# Fitting a minibinder to UPF0213 protein SYNAS_10430

The site on UPF0213 protein SYNAS_10430, from Syntrophus aciditrophicus, poses a mixed chemical problem. A target helix presents leucines among lysines and other polar residues, so a partner has to cover nonpolar surface while accommodating charged groups that are costly to remove from water.

Target sequence: MSKNYVYILECSDKTLYTGWTVNIEKRLQEHNSGKYGAKYTKSRRPVKLVHLEMVDSLSGVLKREAQIKKMSRAEKLQLIKQNPERM

Starting minibinder, 90 residues: GPSDADLVRYAEIVARVLREEATPEEEREVRRIMAALRRGEFKEGFLRVLRELVAASKAAGDKQLAKDYELVLAVVEAVPDDFPPDDEDQ

Structure prediction before any mutation:
């Protein structure tokens, strides 16, 4: 069963970035170092993982990422507060 | 890059994934499509084709198909415009 992750990063300028990946540890390394990270986060390093949801289907993770990206900053901050993960 | 016909096929496969009707191979192909979109490949063309598919589905009176393609459109719009400088590493 494939594991998929939707995540929110807090960038160095305190802005929020939403993404999804199958390998959260590798993706976080890409965001913080190296050439494969997102354009948005490369200019705003370091970034910190502030929200993580595991979703066990590709359909679910794509829908959830789209849903979170439609949220306002205040809604995203509320989501982060409800589920403080170890990152 | 992919032709318009390829982009229509991509839209159909993404729609099947979103309906939870895709085969494992179709899911692998959608993962490759999403990776290419992150590299800045064909996103604007795909958005144009998706908007055309939504309009055509509405004109045909197929409300469910229009909703399916609207969801694909939203998912593709959500993919960031990330252009890692090394898309030549493929």
């Amino acid at each position: 069963m494939s594991k998929n992750y939707v995540y929110i990063l807090e960038c160095s300028d305190k802005t929020l970035y939403t993404g999804w990946t199958v390998n959260i540890e590798k993706r976080l390394q890409e965001h913080n170092s190296g050439k494969y990270g997102a354009k948005y986060t490369k200019s705003r390093r370091p970034v910190k993982l502030v929200h993580l949801e595991m979703v066990d289907s590709l359909s679910g993770v794509l829908k959830r990422e789209a849903q979170i990206k439609k949220m306002s900053r205040a809604e995203k901050l509320q989501l982060i507060k409800q589920n403080p993960e170890r990152m | 890059g992919p032709s318009d016909a390829d982009l229509v096929r991509y839209a159909e496969i993404v729609a099947r994934v979103l309906r939870e009707e895709a085969t494992p191979e179709e899911e692998r192909e959608v993962r490759r499509i999403m990776a290419a979109l992150r590299r800045g490949e064909f996103k604007e063309g795909f958005l144009r084709v998706l908007r055309e598919l939504v309009a055509a589905s509405k004109a045909a009176g197929d409300k469910q198909l229009a909703k399916d393609y609207e969801l694909v459109l939203a998912v593709v719009e959500a993919v960031p415009d990330d252009f890692p400088p090394d898309d030549e590493d493929q």

All structures here are computed, and every effect on binding is a prediction drawn from them rather than a measurement.

At the start, binder Val17, Glu27, Val30 and Arg31 surround target Leu58, while binder Leu18, Met34 and Val75 meet target Leu62. An acidic tail follows the binder's fourth helix. Each trial makes substitutions in the incumbent, the best binder so far.

## Trial 1

When the tail substitutions proline 80 to aspartate and proline 85 to aspartate are introduced, predicted binding improves, and this variant becomes the incumbent. Binder Pro80 only rests against target Tyr17. Asp80 keeps that contact and adds a hydrogen bond to it and a salt bridge to target Lys69, despite the like charge of target Glu65 nearby. Binder Asp85 lies against target Lys39, whereas the proline grazes target Lys35. Carboxylates plausibly suit this lysine-rich surface, though neither substitution is tested alone.

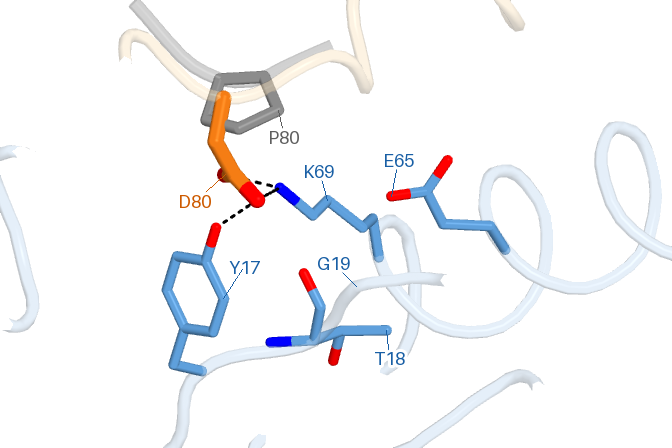
Proline 80 to aspartate, with the old side chain gray, the new one orange, and target residues including Tyr17, Glu65 and Lys69 blue. Here and below, any dashes link polar atoms that lie close in one sampled model; the text follows the consensus of the predictions, so the two can differ.

## Trial 2

According to the prediction, aspartate 81 to serine with aspartate 85 to glutamine makes the binder no better or worse at holding the target. In the tail, Ser81 gains a hydrogen bond between its backbone and that of target Lys39, while Gln85 largely withdraws from that lysine. Binder Asp89 gains a salt bridge to target Lys35, but binder Asp80 loses its hydrogen bond to target Tyr17. These changes may cancel, and the incumbent stays.

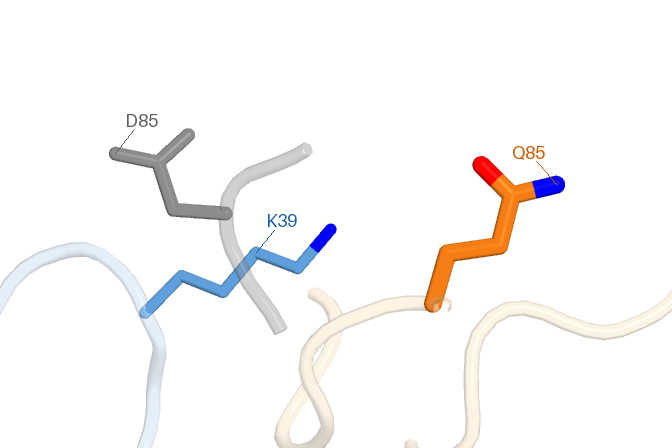
Aspartate 85 to glutamine near target Lys39, with the old binder overlaid on the new pose.

## Trial 3

The mutant with phenylalanine 83 to valine and proline 84 to glutamate looks like a wash in the model and is not kept. Neither original tail residue has a steady partner. Val83 now reaches target Lys39 and Lys42, and Glu84 meets target Lys35 and Tyr36. Losses elsewhere, including the hydrogen bond from binder Asp80 to target Tyr17, may offset these gains.

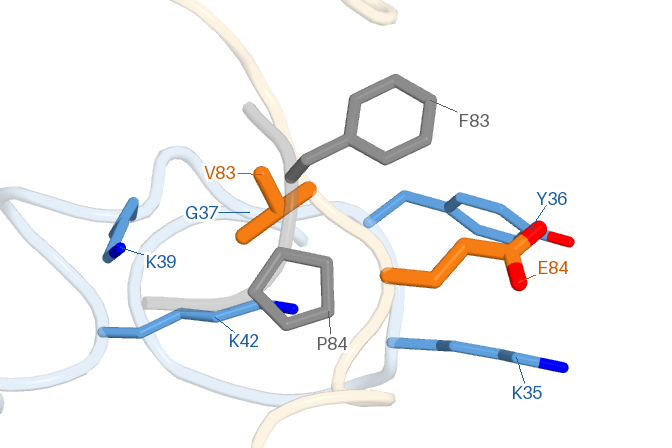
Phenylalanine 83 to valine and proline 84 to glutamate, with target Lys35, Tyr36, Lys39 and Lys42.

## Trial 4

Glutamate 20 to threonine with aspartate 85 to glutamine is classed as neutral for predicted affinity, so the incumbent stands. Binder Thr20, in the loop after helix 1, gives up most of the glutamate's contact with target Ser59. The pose shifts, and binder Gln85 trades target Lys39 for hydrogen bonds to the backbone of target Gly34 and Lys35. The tail seems to have several comparable ways to settle.

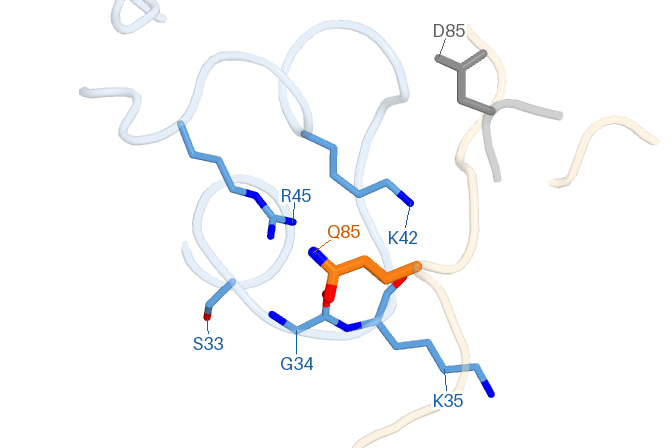
Aspartate 85 to glutamine near target Gly34, Lys35 and Lys42, with the old binder overlaid on the new pose.

## Trial 5

With alanine 22 to serine, glutamate 26 to aspartate, lysine 67 to glutamate and phenylalanine 83 to valine, predicted binding stays put, and nothing carries forward. Only Val83 engages the target, through backbone hydrogen bonds with target Gly37 and Lys42 and contact with target Lys39. In the shifted pose, binder Ala78 moves from target Ala66 to Glu65. Extra tail contacts again bring no net benefit.

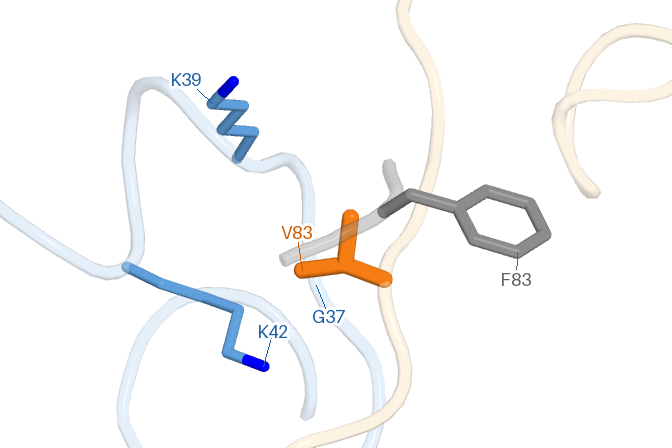
Phenylalanine 83 to valine, with target Gly37, Lys39 and Lys42.

## Trial 6

For the variant with valine 30 to threonine, alanine 74 to isoleucine, phenylalanine 83 to aspartate and proline 84 to tyrosine, computed affinity probably sinks below that of the incumbent, which stays. The pose shifts and binder Asp83 gains a salt bridge to target Lys42, while binder Ile74 and Tyr84 make little or no contact. Thr30, in binder helix 2, still meets target Leu58 but replaces a methyl with a hydroxyl. That polarity beside a leucine could outweigh the new charge pair.

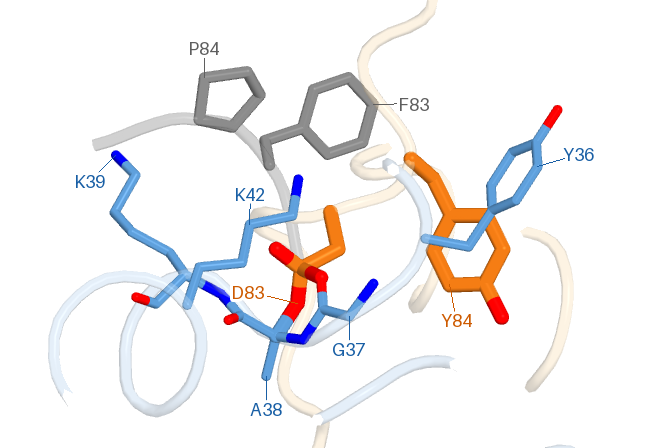
Phenylalanine 83 to aspartate and proline 84 to tyrosine, with target Tyr36 through Lys39 and Lys42.

## Trial 7

When valine 8 to alanine, glutamate 20 to glycine, arginine 31 to lysine and valine 75 to isoleucine enter the incumbent, predicted binding weakens, and the set is dropped. Binder position 8 has no target partner, and Gly20 loses target Ser59. Binder Lys31 still touches target Leu58 but lacks arginine's hydrogen bond to target Asn4. Ile75, in binder helix 4, stays on target Leu62, yet the pose shifts and binder Leu18 comes off that leucine, possibly displaced by the added bulk.

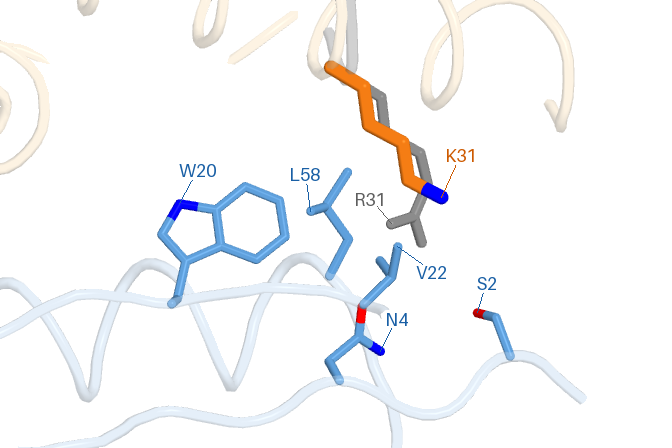
Arginine 31 to lysine, with target Ser2, Asn4, Trp20, Val22 and Leu58.

## Trial 8

According to the prediction, combining glutamate 29 to isoleucine, glutamate 41 to arginine, valine 72 to threonine and phenylalanine 83 to valine makes the binder slightly better at holding the target. All four carry forward. The pose shifts, and binder Val83 again engages target Gly37, Lys39 and Lys42, while the other three have no steady target contact before or after. Val83 also appears in two neutral trials, so its contacts alone do not explain the gain.

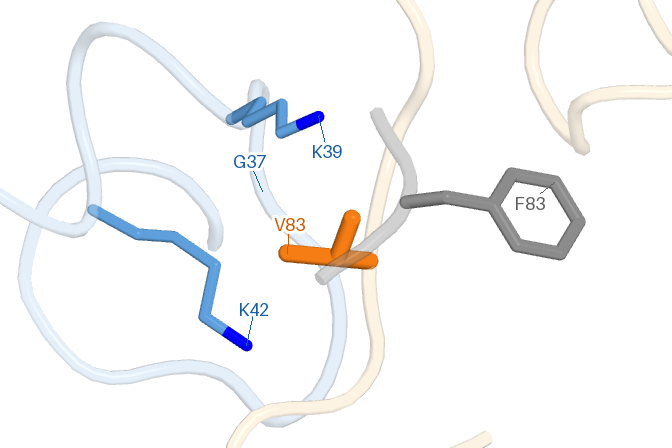
Phenylalanine 83 to valine beside target Gly37, Lys39 and Lys42.

## Trial 9

The mutant with glutamate 20 to glutamine, alanine 74 to isoleucine, valine 75 to isoleucine and aspartate 80 to phenylalanine looks like a large step backward in predicted binding and is discarded. Binder Phe80 cannot reproduce the aspartate's hydrogen bond to target Tyr17 or salt bridge to target Lys69, although neighboring binder aspartates take over both partners in a shifted pose. Binder Gln20 only brushes target Ser59. Both isoleucines reach target Ala66, but binder Leu18 again loses target Leu62. Lost polar anchoring and crowding may both contribute.

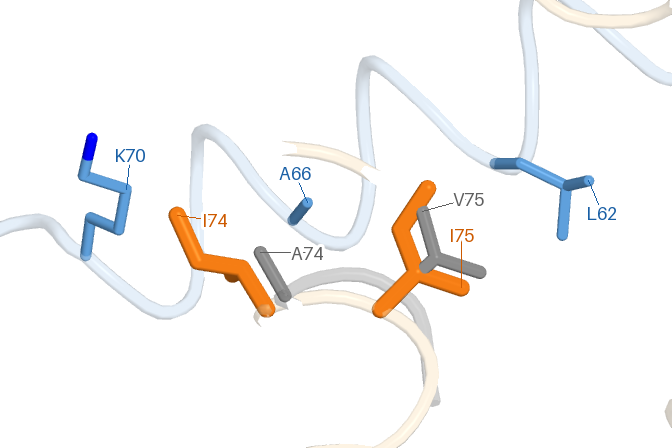
Valine 75 to isoleucine and alanine 74 to isoleucine, with target Leu62, Ala66 and Lys70.

## Trial 10

The combination of glutamate 27 to valine, arginine 38 to tryptophan, arginine 39 to isoleucine and valine 83 to tryptophan is classed as sharply reducing predicted affinity. In binder helix 2, Val27 hardly reaches target Leu58, Trp38 loses arginine's hydrogen bond to the backbone of target Trp20, and Ile39 gives up a marginal contact. Binder Trp83 forfeits the valine's backbone hydrogen bonds, and binder Val17 also leaves target Leu58. Added hydrophobicity apparently cannot replace fit, and the incumbent stays.

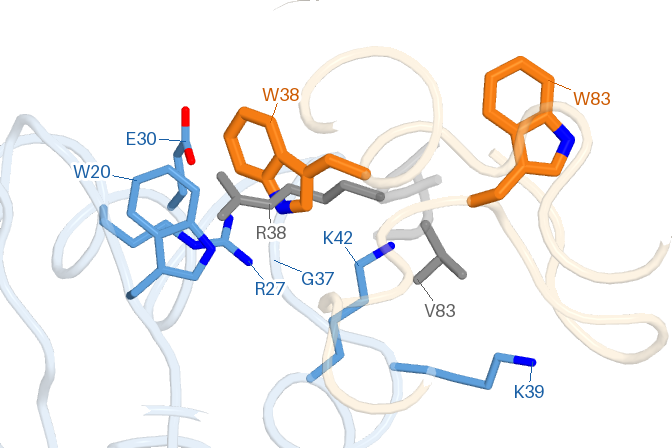
Valine 83 to tryptophan and arginine 38 to tryptophan, with target Trp20, Arg27, Gly37, Lys39 and Lys42.

## Trial 11

With arginine 38 to lysine, arginine 39 to methionine, proline 84 to glutamate and aspartate 85 to glutamate, modelled binding holds level, and the incumbent remains. Binder Lys38 loses the hydrogen bond to target Trp20, Met39 has no partner, and Glu84 stays against target Tyr36. Binder Glu85 loses the aspartate's salt bridges to target Lys42 and Arg45. These polar links seem dispensable, perhaps because water competes well for them.

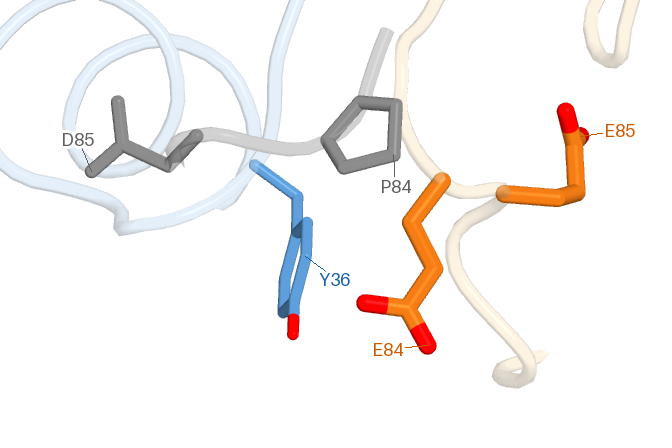
Aspartate 85 to glutamate and proline 84 to glutamate near target Tyr36, with the old binder overlaid on the new pose.

## Trial 12

For the variant with aspartate 6 to glutamate, valine 14 to isoleucine, lysine 67 to glutamate and proline 84 to glutamate, predicted affinity rises slightly above the incumbent's, and all four are kept. The first three sit in helices without steady target contact, and binder Glu84 loses the proline's contacts with target Tyr36 and Lys42. Binder Arg31 regains a hydrogen bond to target Asn4, which may help, but the substituted residues' own contacts do not explain the gain.

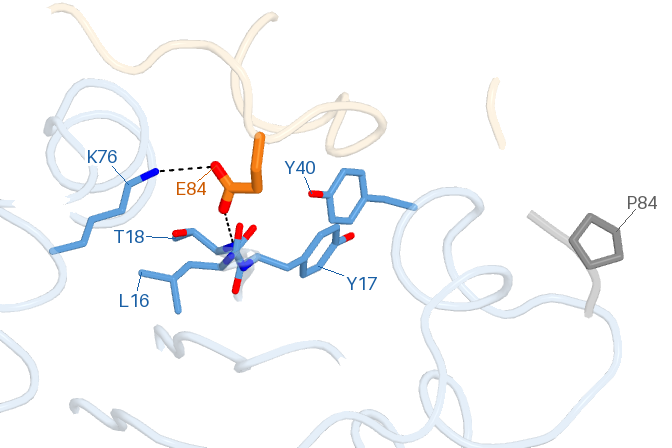
Proline 84 to glutamate, with target Tyr17, Tyr40 and Lys76 and the old binder overlaid on the new pose.

## Trial 13

When valine 75 to isoleucine and glutamate 84 to tryptophan are introduced, predicted binding weakens, and neither is kept. Binder Trp84 gains contact with target Tyr36, and binder Ile75 remains on target Leu62. The pose shifts, however, and binder Leu18 loses that leucine, as in both earlier Ile75 variants. One extra carbon may be more than this shared packing site accepts.

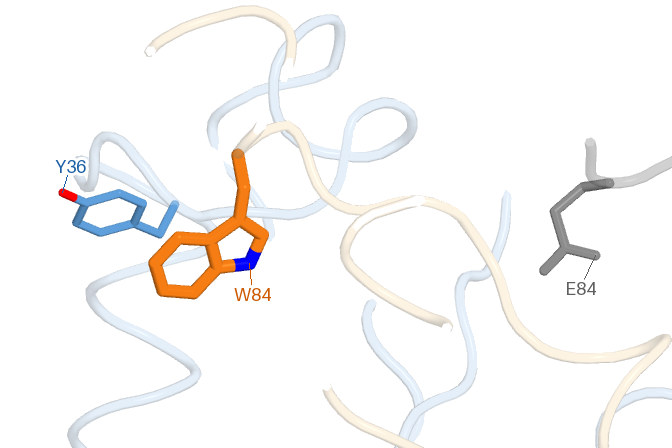
Glutamate 84 to tryptophan near target Tyr36, with the old binder overlaid on the new pose.

## Trial 14

According to the prediction, combining alanine 11 to phenylalanine, arginine 31 to lysine, alanine 60 to asparagine and valine 75 to isoleucine makes the binder worse at holding the target, so the incumbent stands. Binder positions 11 and 60 lie outside the interface. Lys31 lacks the hydrogen bonds to target Ser2 and Asn4 made by arginine, which has more donor groups. With Ile75 present, binder Leu18 once more leaves target Leu62. Either loss could contribute.

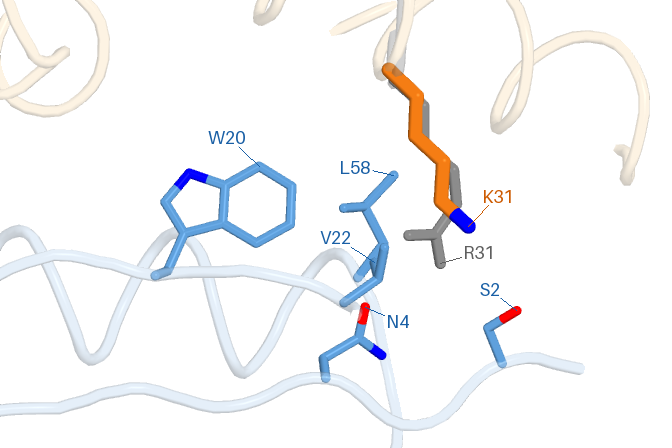
Arginine 31 to lysine beside target Ser2, Asn4 and Leu58.

## Trial 15

The mutant with methionine 34 to tryptophan and alanine 78 to tryptophan looks like a step backward in the model and is set aside. Binder Trp34 keeps the methionine's partners, target Trp20 and Leu62, while binder Trp78 leaves target Ala66 to lie against target Lys69 and Lys70. The pose shifts, and binder Arg31 loses its hydrogen bond to target Asn4. The large rings may push helices 2 and 4 out of position.

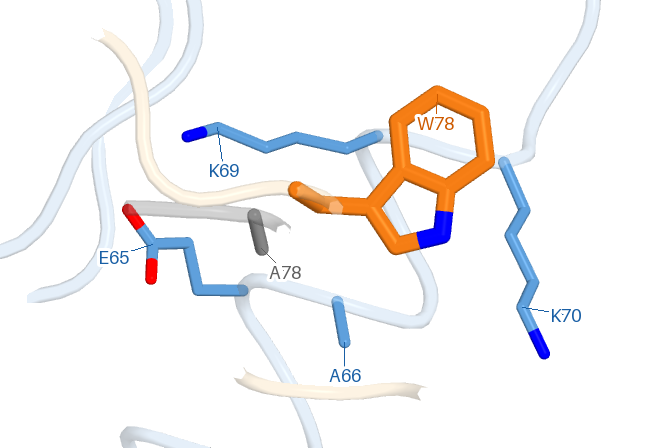
Alanine 78 to tryptophan, with target Glu65, Ala66, Lys69 and Lys70.

## Trial 16

Glutamate 27 to aspartate with valine 75 to phenylalanine is classed as greatly reducing computed affinity and is not adopted. In the incumbent, these positions touch target Leu58 and Leu62, respectively. The variant cannot be placed reliably on the target, so its contacts are unknown. Crowding by phenylalanine would fit the isoleucine results, though the shorter acid may also matter.

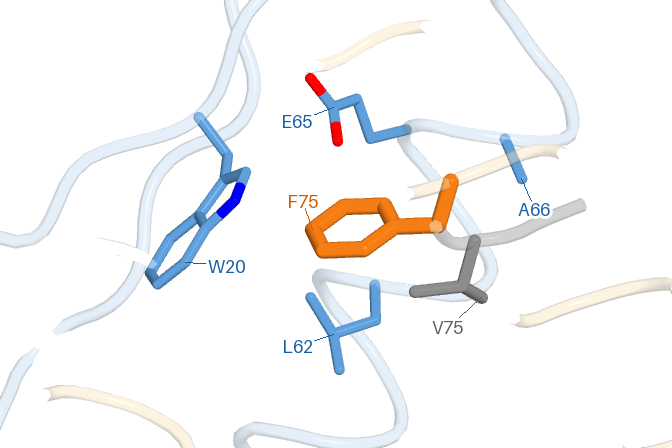
Valine 75 to phenylalanine, with target Trp20, Leu62, Glu65 and Ala66.

## Trial 17

With leucine 18 to aspartate, methionine 34 to tryptophan, aspartate 82 to tryptophan and aspartate 87 to valine, predicted binding goes down steeply, and the incumbent stays. No trustworthy arrangement of the complex emerges. Binder Leu18 and Met34 normally cover target Leu62, while the two tail aspartates make little or no contact. A carboxylate against that leucine is a plausible cause, but it is not isolated.

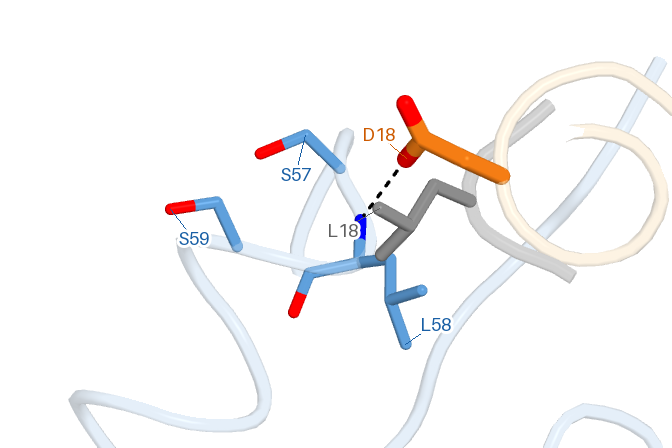
Leucine 18 to aspartate near target Ser57, Leu58 and Ser59, with the old binder overlaid on the new pose.

## The final design and what the predictions favor

The best design is the incumbent from trial 12: GPSDAELVRYAEIIARVLREEATPEEERIVRRIMAALRRGRFKEGFLRVLRELVAASKAAGDKQLAEDYELTLAVVEAVDDDVEDDDEDQ

It carries the substitutions of trials 1, 8 and 12 and is predicted to bind far better than the start, with moderate confidence in the modelled interface.

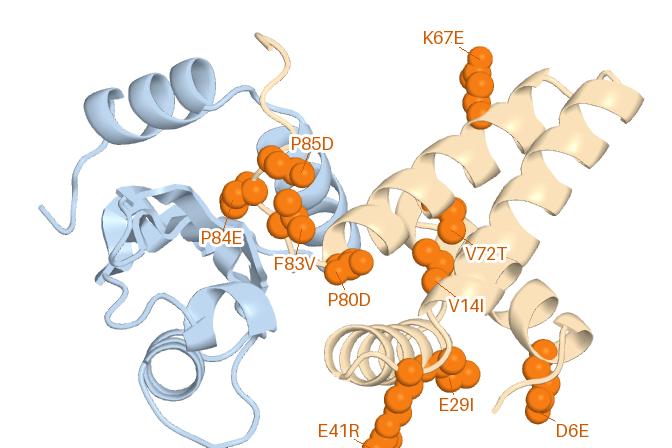
The whole final complex, with the target pale blue, the binder pale orange and side chains that differ from the start as orange spheres.

The predictions favor preserving a close fit around the target's two leucines. Binder Val17 and Val30 supply compact nonpolar groups for target Leu58, supported by the long side chains of binder Glu27 and Arg31. Arginine also reaches target Ser2 and Asn4, which lysine does not. Binder Leu18, Met34 and Val75 cover target Leu62, binder Leu71 meets target Lys63, and the small binder Ala78 fits against target Ala66.

In the tail, the clearest predicted gain comes from aspartates at binder positions 80 and 85 together, suggesting that acidic groups suit the nearby target lysines. Tail contacts vary between models, however, and are not among the final interface's main contacts, so adding more is an unreliable strategy.

Because the substitutions come in groups, individual preferences remain inferences. The predictions argue most consistently against anything larger than valine at binder position 75. They also disfavor bulky rings at binder positions 34, 78 and 80, and polar replacements for binder Leu18 or Val30.